Target, the small ribosomal subunit protein uS8: MMTDPIADLFTRIRNGLMVRHPRVDVPGSKMKARIVEILKEEGYIKNFRIYEDDLQGIIRIYLKYAGDKPVIRGIKRVSKPGRRNYVKRDEIPKVLNGLGLAILSTSSGVMTDEKCREKGVGGEVLGLVW

Starting design, a 91-residue minibinder: QKEKLLELLIEFYALKMQVADDPIEALKEFNEFVRELKSAKTEKELKKVFKEIIEFFEETLKEVEEEHPDNKELIEQFREVLKKVKKLQKQ

In silico complex, binder last:
Amino acid sequence: MMTDPIADLFTRIRNGLMVRHPRVDVPGSKMKARIVEILKEEGYIKNFRIYEDDLQGIIRIYLKYAGDKPVIRGIKRVSKPGRRNYVKRDEIPKVLNGLGLAILSTSSGVMTDEKCREKGVGGEVLGLVW
Amino acid sequence: QKEKLLELLIEFYALKMQVADDPIEALKEFNEFVRELKSAKTEKELKKVFKEIIEFFEETLKEVEEEHPDNKELIEQFREVLKKVKKLQKQ
């Protein structure tokens, strides 16, 4: 039973990085695809591909390493169903002096903390990446 | 000297967030230290910031050793960062 699909995505990425896998697969969704797109745009993963199947599809995520160290040093779920972490535009935390990022769900879509500050919107913090 | 201390703060908190129960609270702690470091204009103020950081890092390391005693690699990573901060303080 999948009670937190975003936590599942982060866990699969973290586990794959821990054992040095070149890639991981996760069941597809629009939310997960958007999060993975952000990770690609911000340089945390090499790339991703979306494969159609008879179900919700598969997102294949190609993990990124600098030498033998993962580029993602940590990825952590923040808001959970039943306990949400909402922040106003002036409460959005800067992650490690800008060397990490927060991913937020807003009325205008899923975006980074930097984009939220740029657009002047707040939202639910979904997770942190660093 | 300030730039190097900032780099070490980042390394320490990158480790701390991996095990923090509340990673947002850990970020608030980090951001407060950064604010203090940036506002330190005299050698005396900078020495105070070093002392506060070292004391806090030592407390954090003790907590990690108690809560994650079998994660020796993580503990050693915290110890290495703390050692570097103490070495930087003496320069």

The site on the target combined strand residues (Arg73, Lys76, Arg77, Val125, Leu128, Trp130) with loop residues (Val78, Pro93 through Asn97, Leu99). The binder faced it with helices 1 and 2. Each step edited the template, meaning the best design so far. All structures and outcomes here were computed, and none was measured.

## Step 1: E11D/F30I

The E11D/F30I variant was predicted to bind far worse than the starting design, which remained the template. Asp11 kept the salt bridge to target Arg73. However, Phe30 had rested against target Leu96 and Asn97, whereas the smaller Ile30 only grazed Leu96. Binder Ala14 also lost its backbone hydrogen bond to target Trp130, suggesting that helix 1 had shifted.

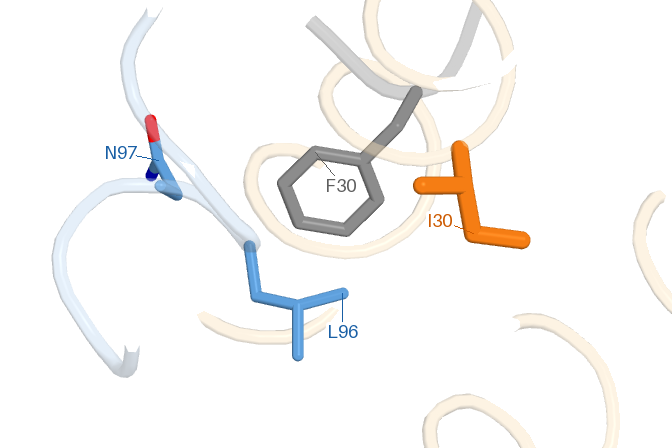
F30I beside target Leu96 and Asn97, with the old side chain gray, the new one orange and target residues blue. Throughout, dashed lines are the polar contacts of just the one model drawn; the text counts only contacts that most of the models share.

## Step 2: I10E/A14H

In the computational screen, I10E/A14H was predicted to weaken binding greatly. Glu10 still touched target Leu99, but put a charge beside that nonpolar side chain. Replacing the small Ala14 brought a ring against target Arg73, Leu96 and Trp130, and binder Gln18 lost its hydrogen bond to the Arg73 backbone. Either charge burial or crowding could have been responsible.

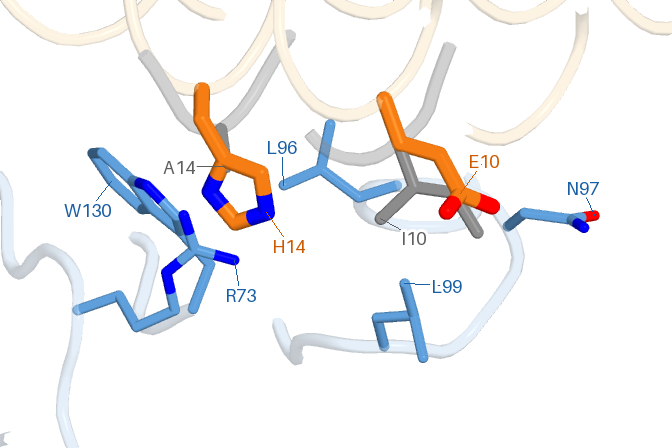
I10E/A14H with target Arg73, Leu96, Asn97, Leu99 and Trp130.

## Step 3: L6D/E11W

Upon L6D/E11W, the complex was expected to form less readily. Asp6 hydrogen-bonded to target Asn97, which Leu6 had hardly reached. Trp11, however, gave up the salt bridge to target Arg73 and found no lasting partner, a loss that may have outweighed the new bond.

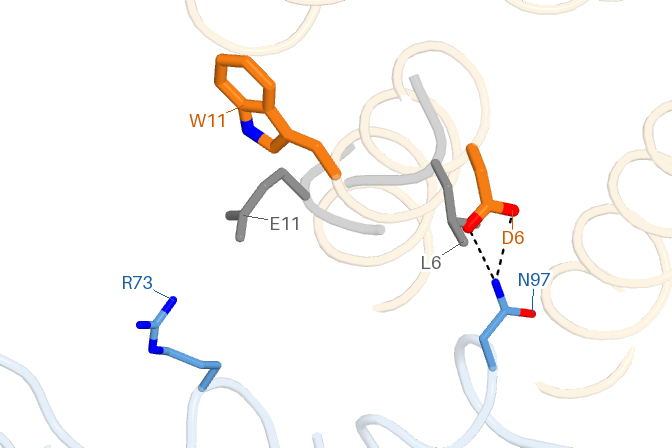
L6D/E11W with target Arg73 and Asn97.

## Step 4: M17L/P23L

The modelled interface after M17L/P23L was plausibly more stable, and this design became the template. Leu17 preserved methionine's backbone hydrogen bond to target Lys76 and its packing against Leu96 and Trp130. Leu23 retained proline's contacts with target Lys76 and Leu128 and added Val78, while binder Ile24 moved from target Leu128 to Val125. A closer nonpolar fit may have helped, through either edit.

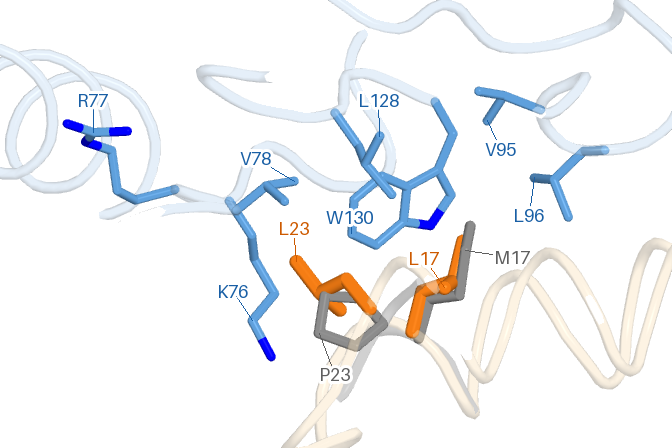
M17L/P23L among target residues including Lys76, Val78, Leu96, Leu128 and Trp130.

## Step 5: F30L/V34I

The F30L/V34I variant was predicted to bind about as well as the template and was not kept. Leu30 held target Leu96 but let go of Asn97, which Ile34 now reached more fully than valine had. The two changes may have offset each other.

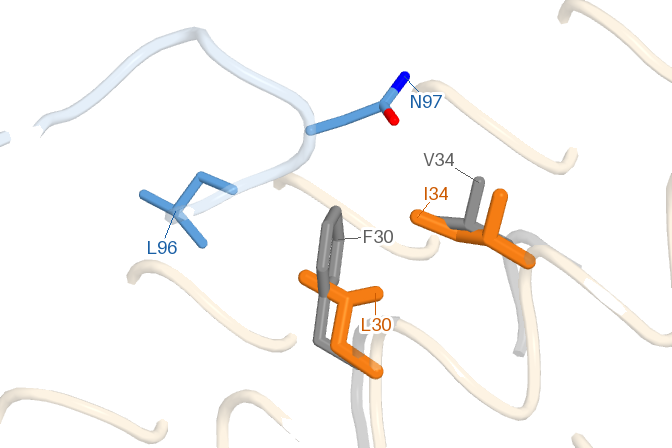
F30L/V34I beside target Leu96 and Asn97.

## Step 6: A14F/A20N

A14F/A20N was predicted to weaken binding sharply. Both positions kept their backbone hydrogen bonds, to target Trp130 and Lys76 respectively, and Phe14 added packing against target Arg73, Leu96 and Trp130. The contacts did not explain the drop, although the ring may have been too large for the space alanine had occupied.

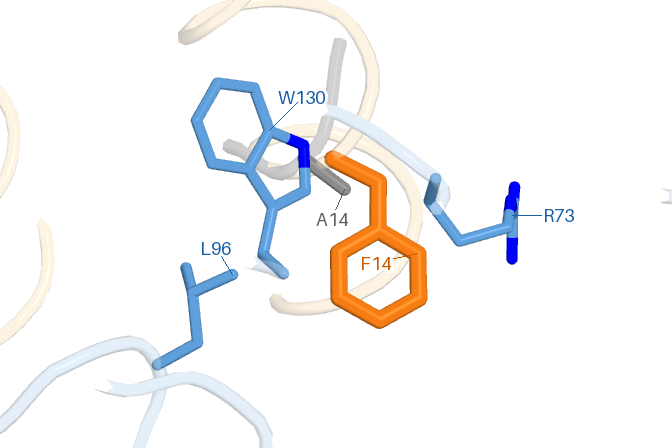
A14F with target Arg73, Leu96 and Trp130.

## Step 7: Q18F/V81A

Upon Q18F/V81A, the complex was expected to form about as readily, so the template stood. Phe18 kept the backbone bond to target Lys76 and also lay against Arg73, Gly74 and Trp130, while binder Ala20 lost its own bond to Lys76. Binder position 81 made no steady target contact in either form. Position 18 apparently had room for bulk.

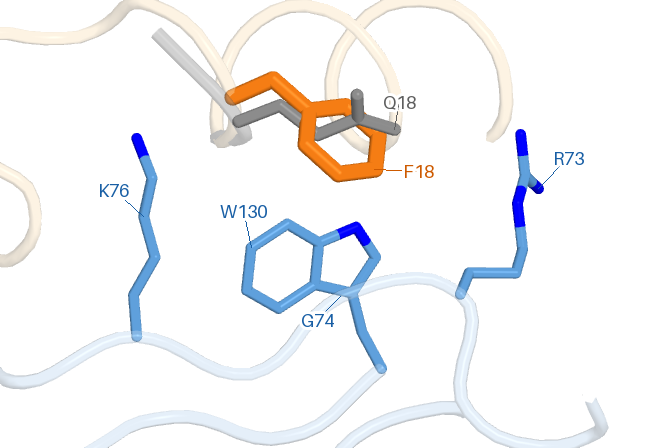
Q18F with target Arg73, Gly74, Lys76 and Trp130.

## Step 8: E11W/A14F

After E11W/A14F, the computed interface was much less stable. Glu11 only brushed target Arg73 in this template, and Trp11 made no lasting contact. Phe14 again pressed against target Arg73, Leu96 and Trp130. A second large drop with A14F strengthened the suspicion of crowding, though E11W had also appeared in a poorer design.

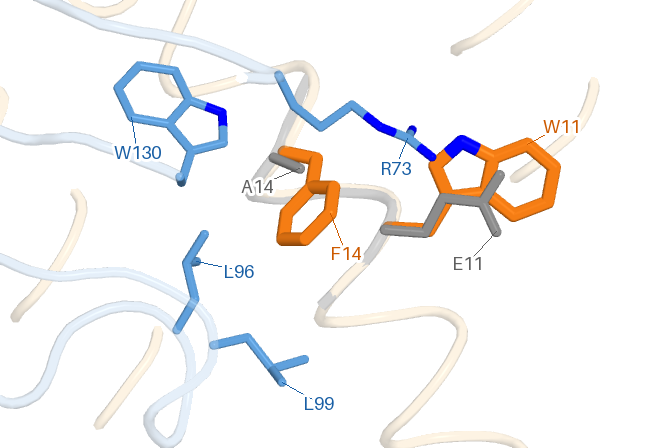
E11W/A14F with target Arg73, Leu96, Leu99 and Trp130.

## Step 9: A14I/V19W

The A14I/V19W variant was predicted to bind worse. Ile14 kept alanine's backbone bond and added contact with target Arg73 and Trp130, while Trp19, like valine, scarcely reached target Lys76. Added contact again brought no benefit, perhaps because a branched side chain fitted poorly at position 14.

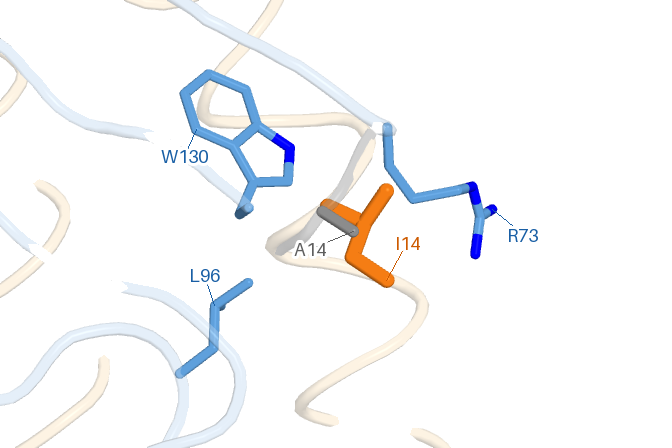
A14I with target Arg73, Leu96 and Trp130.

## Step 10: Y13L/Q18K

In the screen, Y13L/Q18K was predicted to weaken binding severely. Leu13 engaged target Leu96 more than tyrosine had, but binder Leu17 lost that contact, and binder Ala14 and Ala20 lost their backbone bonds to the target. Lys18 kept its backbone bond, yet placed a positive charge near target Arg73 and Lys76, which may have repelled it.

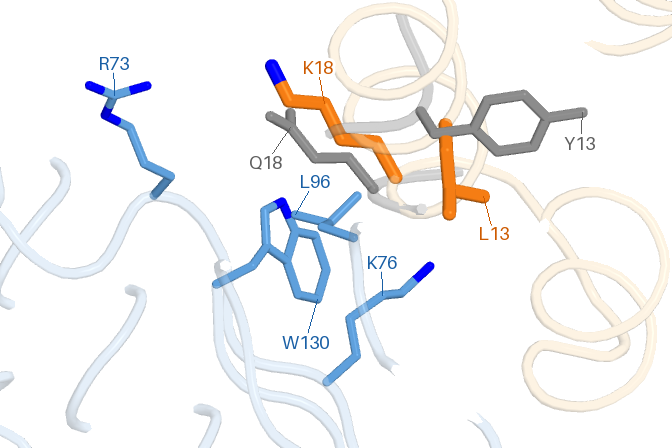
Y13L/Q18K with target Arg73, Lys76, Leu96 and Trp130.

## Step 11: I10Y/A20Y

Upon I10Y/A20Y, the complex was expected to form far less readily. Tyr10 added target Leu96 to the existing Leu99 contact, and Tyr20 preserved the backbone bond to target Lys76. Binder Ile24 came away from target Val125, but this alone hardly explained so large a decline.

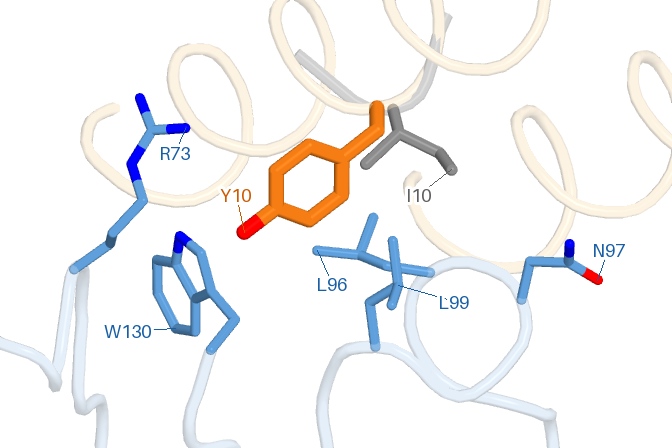
I10Y with target Arg73, Leu96, Asn97, Leu99 and Trp130.

## Step 12: I10M/F30H

The modelled interface after I10M/F30H was plausibly less stable. Met10 left target Leu99 for Leu96 and Asn97, while His30 met the same target residues as phenylalanine with a more polar ring. Binder Ala20 lost its bond to target Lys76. Poorer nonpolar packing along the target loop was one possible cause.

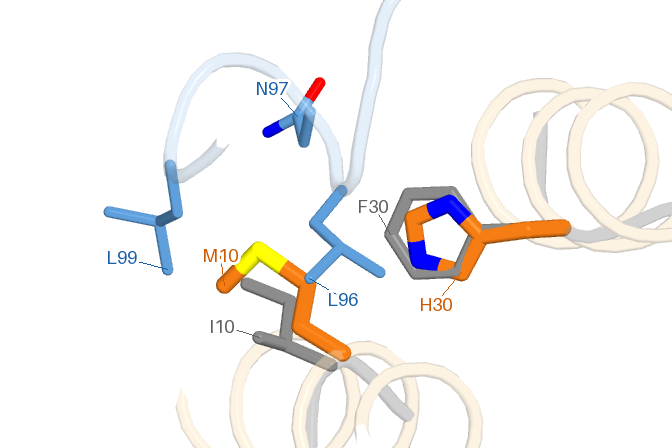
I10M/F30H beside target Leu96, Asn97 and Leu99.

## Step 13: L17I/Q18D

The L17I/Q18D variant was predicted to bind far worse. Ile17 still touched target Leu96 and Trp130, and Asp18 kept its backbone bond to target Lys76, but binder positions 14, 17 and 20 all lost their backbone bonds to the target. Isoleucine and aspartate favor helices less than the residues they replaced, so the end of helix 1 may have been distorted.

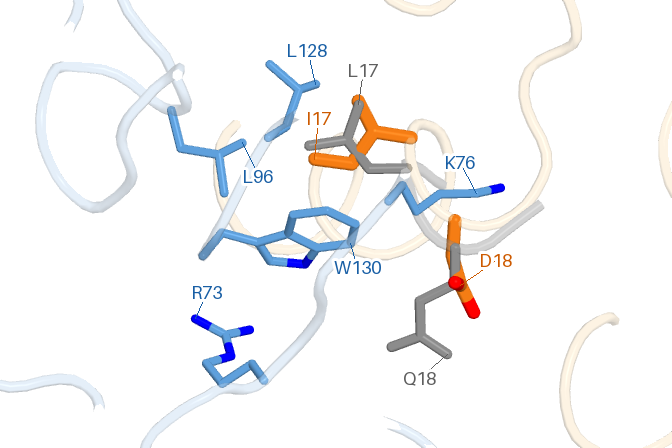
L17I/Q18D with target Arg73, Lys76, Leu96, Leu128 and Trp130.

## Step 14: L17F/L27Y

L17F/L27Y was predicted to weaken binding. Phe17 extended its reach to target Leu128. Tyr27 kept leucine's contacts with target Pro93, Val95 and Leu128, added Lys94 and Ala102, and hydrogen-bonded to the Pro93 backbone. Binder Leu23, however, lost target Val78, hinting that the larger rings had displaced neighboring packing.

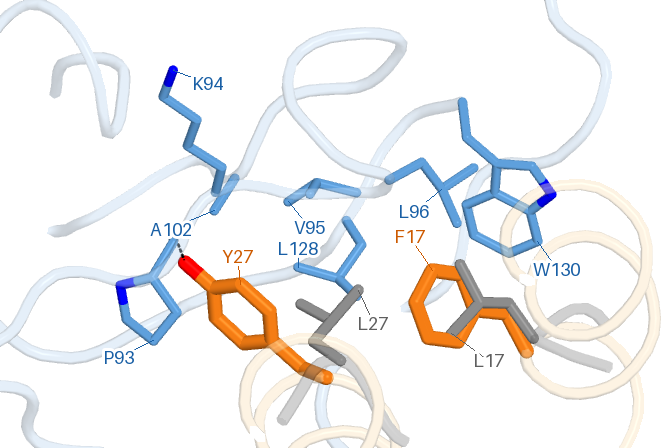
L17F/L27Y with target Pro93 through Leu96, Ala102, Leu128 and Trp130.

## Step 15: Q18M/F30E

Upon Q18M/F30E, the complex was expected to form more readily, and both edits joined the template. Met18 kept the backbone bond to target Lys76 and laid its flexible, nonpolar chain against Arg73 and Trp130. Glu30 still touched target Leu96 and, unlike phenylalanine, hydrogen-bonded to the backbone of Leu96 and Asn97. A carboxylate suits exposed backbone NH groups in a loop, but either edit could have supplied the gain.

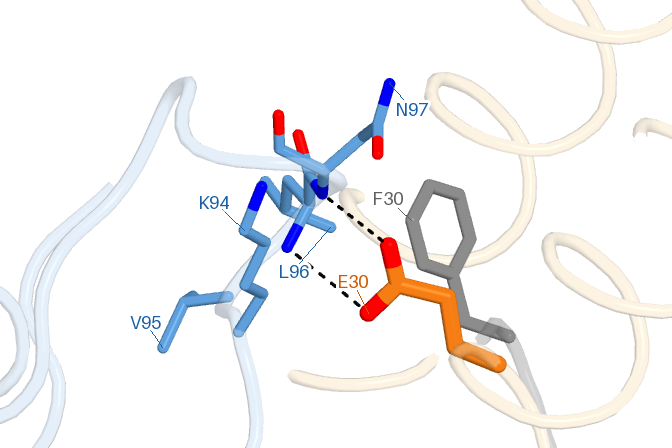
F30E beside target Lys94, Val95, Leu96 and Asn97.

## Step 16: L6I/A14G

After L6I/A14G, the computed interface was less stable than the new template's. Position 6 remained barely within reach of target Asn97. Gly14 lost alanine's packing against target Leu96 and its backbone bond to Trp130, and binder Lys38 lost a hydrogen bond to target Asn97. Removing the methyl group may have left a gap and loosened the helix.

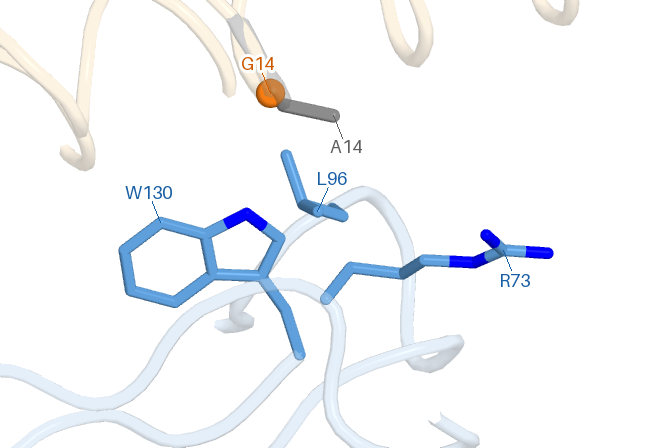
A14G with target Arg73, Leu96 and Trp130.

## Step 17: Y13I/A14G

The Y13I/A14G variant was predicted to bind much worse. Ile13 settled against target Leu96, which tyrosine had only skimmed, but Gly14 again lost its hold on Leu96 and Trp130. The steeper decline than in step 16 suggested a cost to replacing Tyr13, though its target contacts did not reveal why.

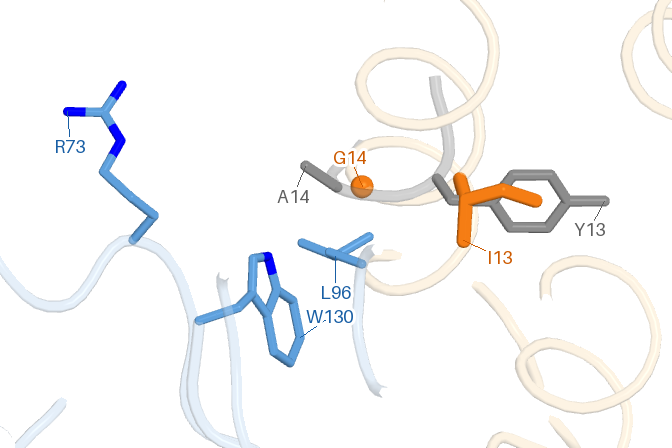
Y13I/A14G with target Arg73, Leu96 and Trp130.

## Step 18: E11N/E30Y

In the screen, E11N/E30Y was predicted to weaken binding greatly. Neutral Asn11 could not maintain the template's salt bridge to target Arg73. Tyr30 stayed against target Leu96 but lost the hydrogen bonds to the loop backbone. Removing both carboxylates probably cost each helix a polar anchor.

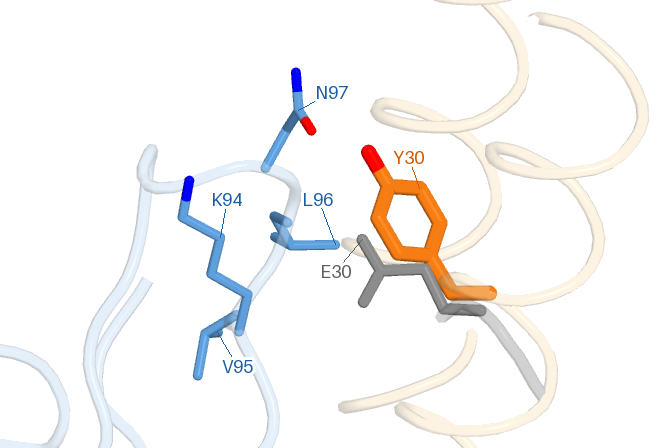
E30Y beside target Lys94, Val95, Leu96 and Asn97.

## Step 19: L23P/K83E

Upon L23P/K83E, the complex was expected to form about as readily, and the template was retained. Pro23 touched target Lys76 and Val78 but no longer Leu128, while binder position 83 stayed clear of the target. Leu23 thus seemed dispensable here, hinting, without proof, that M17L had mattered more in step 4.

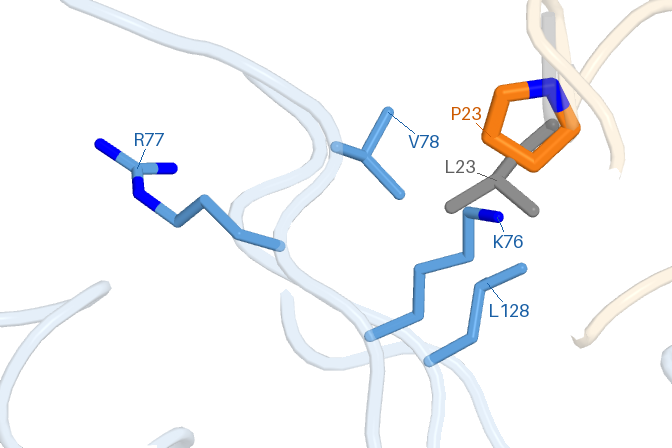
L23P with target Lys76, Arg77, Val78 and Leu128.

## The final design and the target's preferences

The best design came from step 15, carried M17L/Q18M/P23L/F30E, and was predicted to bind far better than the starting design.

Final sequence: QKEKLLELLIEFYALKLMVADDLIEALKEENEFVRELKSAKTEKELKKVFKEIIEFFEETLKEVEEEHPDNKELIEQFREVLKKVKKLQKQ

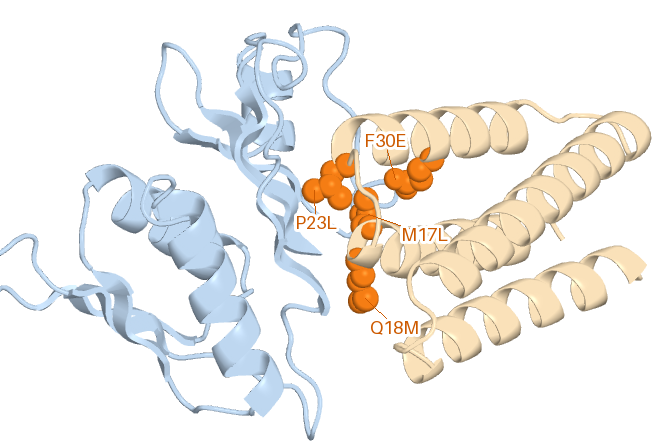
The final complex, with the target pale blue, the binder pale orange and side chains that differ from the start as orange spheres.

Because edits came in pairs, preferences at single positions remained inferences. On binder helix 1, the predictions favored Ile10 against target Leu99, Glu11 opposite Arg73, and a small Ala14 beside Leu96 and Trp130. Binder Leu17 and Met18 combined nonpolar packing around target Trp130 with backbone hydrogen bonds to Lys76, and position 18 also tolerated phenylalanine.

On helix 2, they favored nonpolar side chains at positions 23, 24 and 27, covering target Val78, Pro93, Val95, Val125 and Leu128, with either leucine or proline serving at 23. Binder Glu30, Asn31 and Lys38 supplied hydrogen bonds to the target loop from Lys94 to Asn97.

The predictions disfavored designs with glycine or a larger residue in place of Ala14, a charge at 18, isoleucine at 17, aromatic rings at both 17 and 27, or replacements for Ile10, Glu11 or Tyr13. Overall, they favored side chains that fitted the available space and preserved backbone hydrogen bonds over those that merely touched more of the target.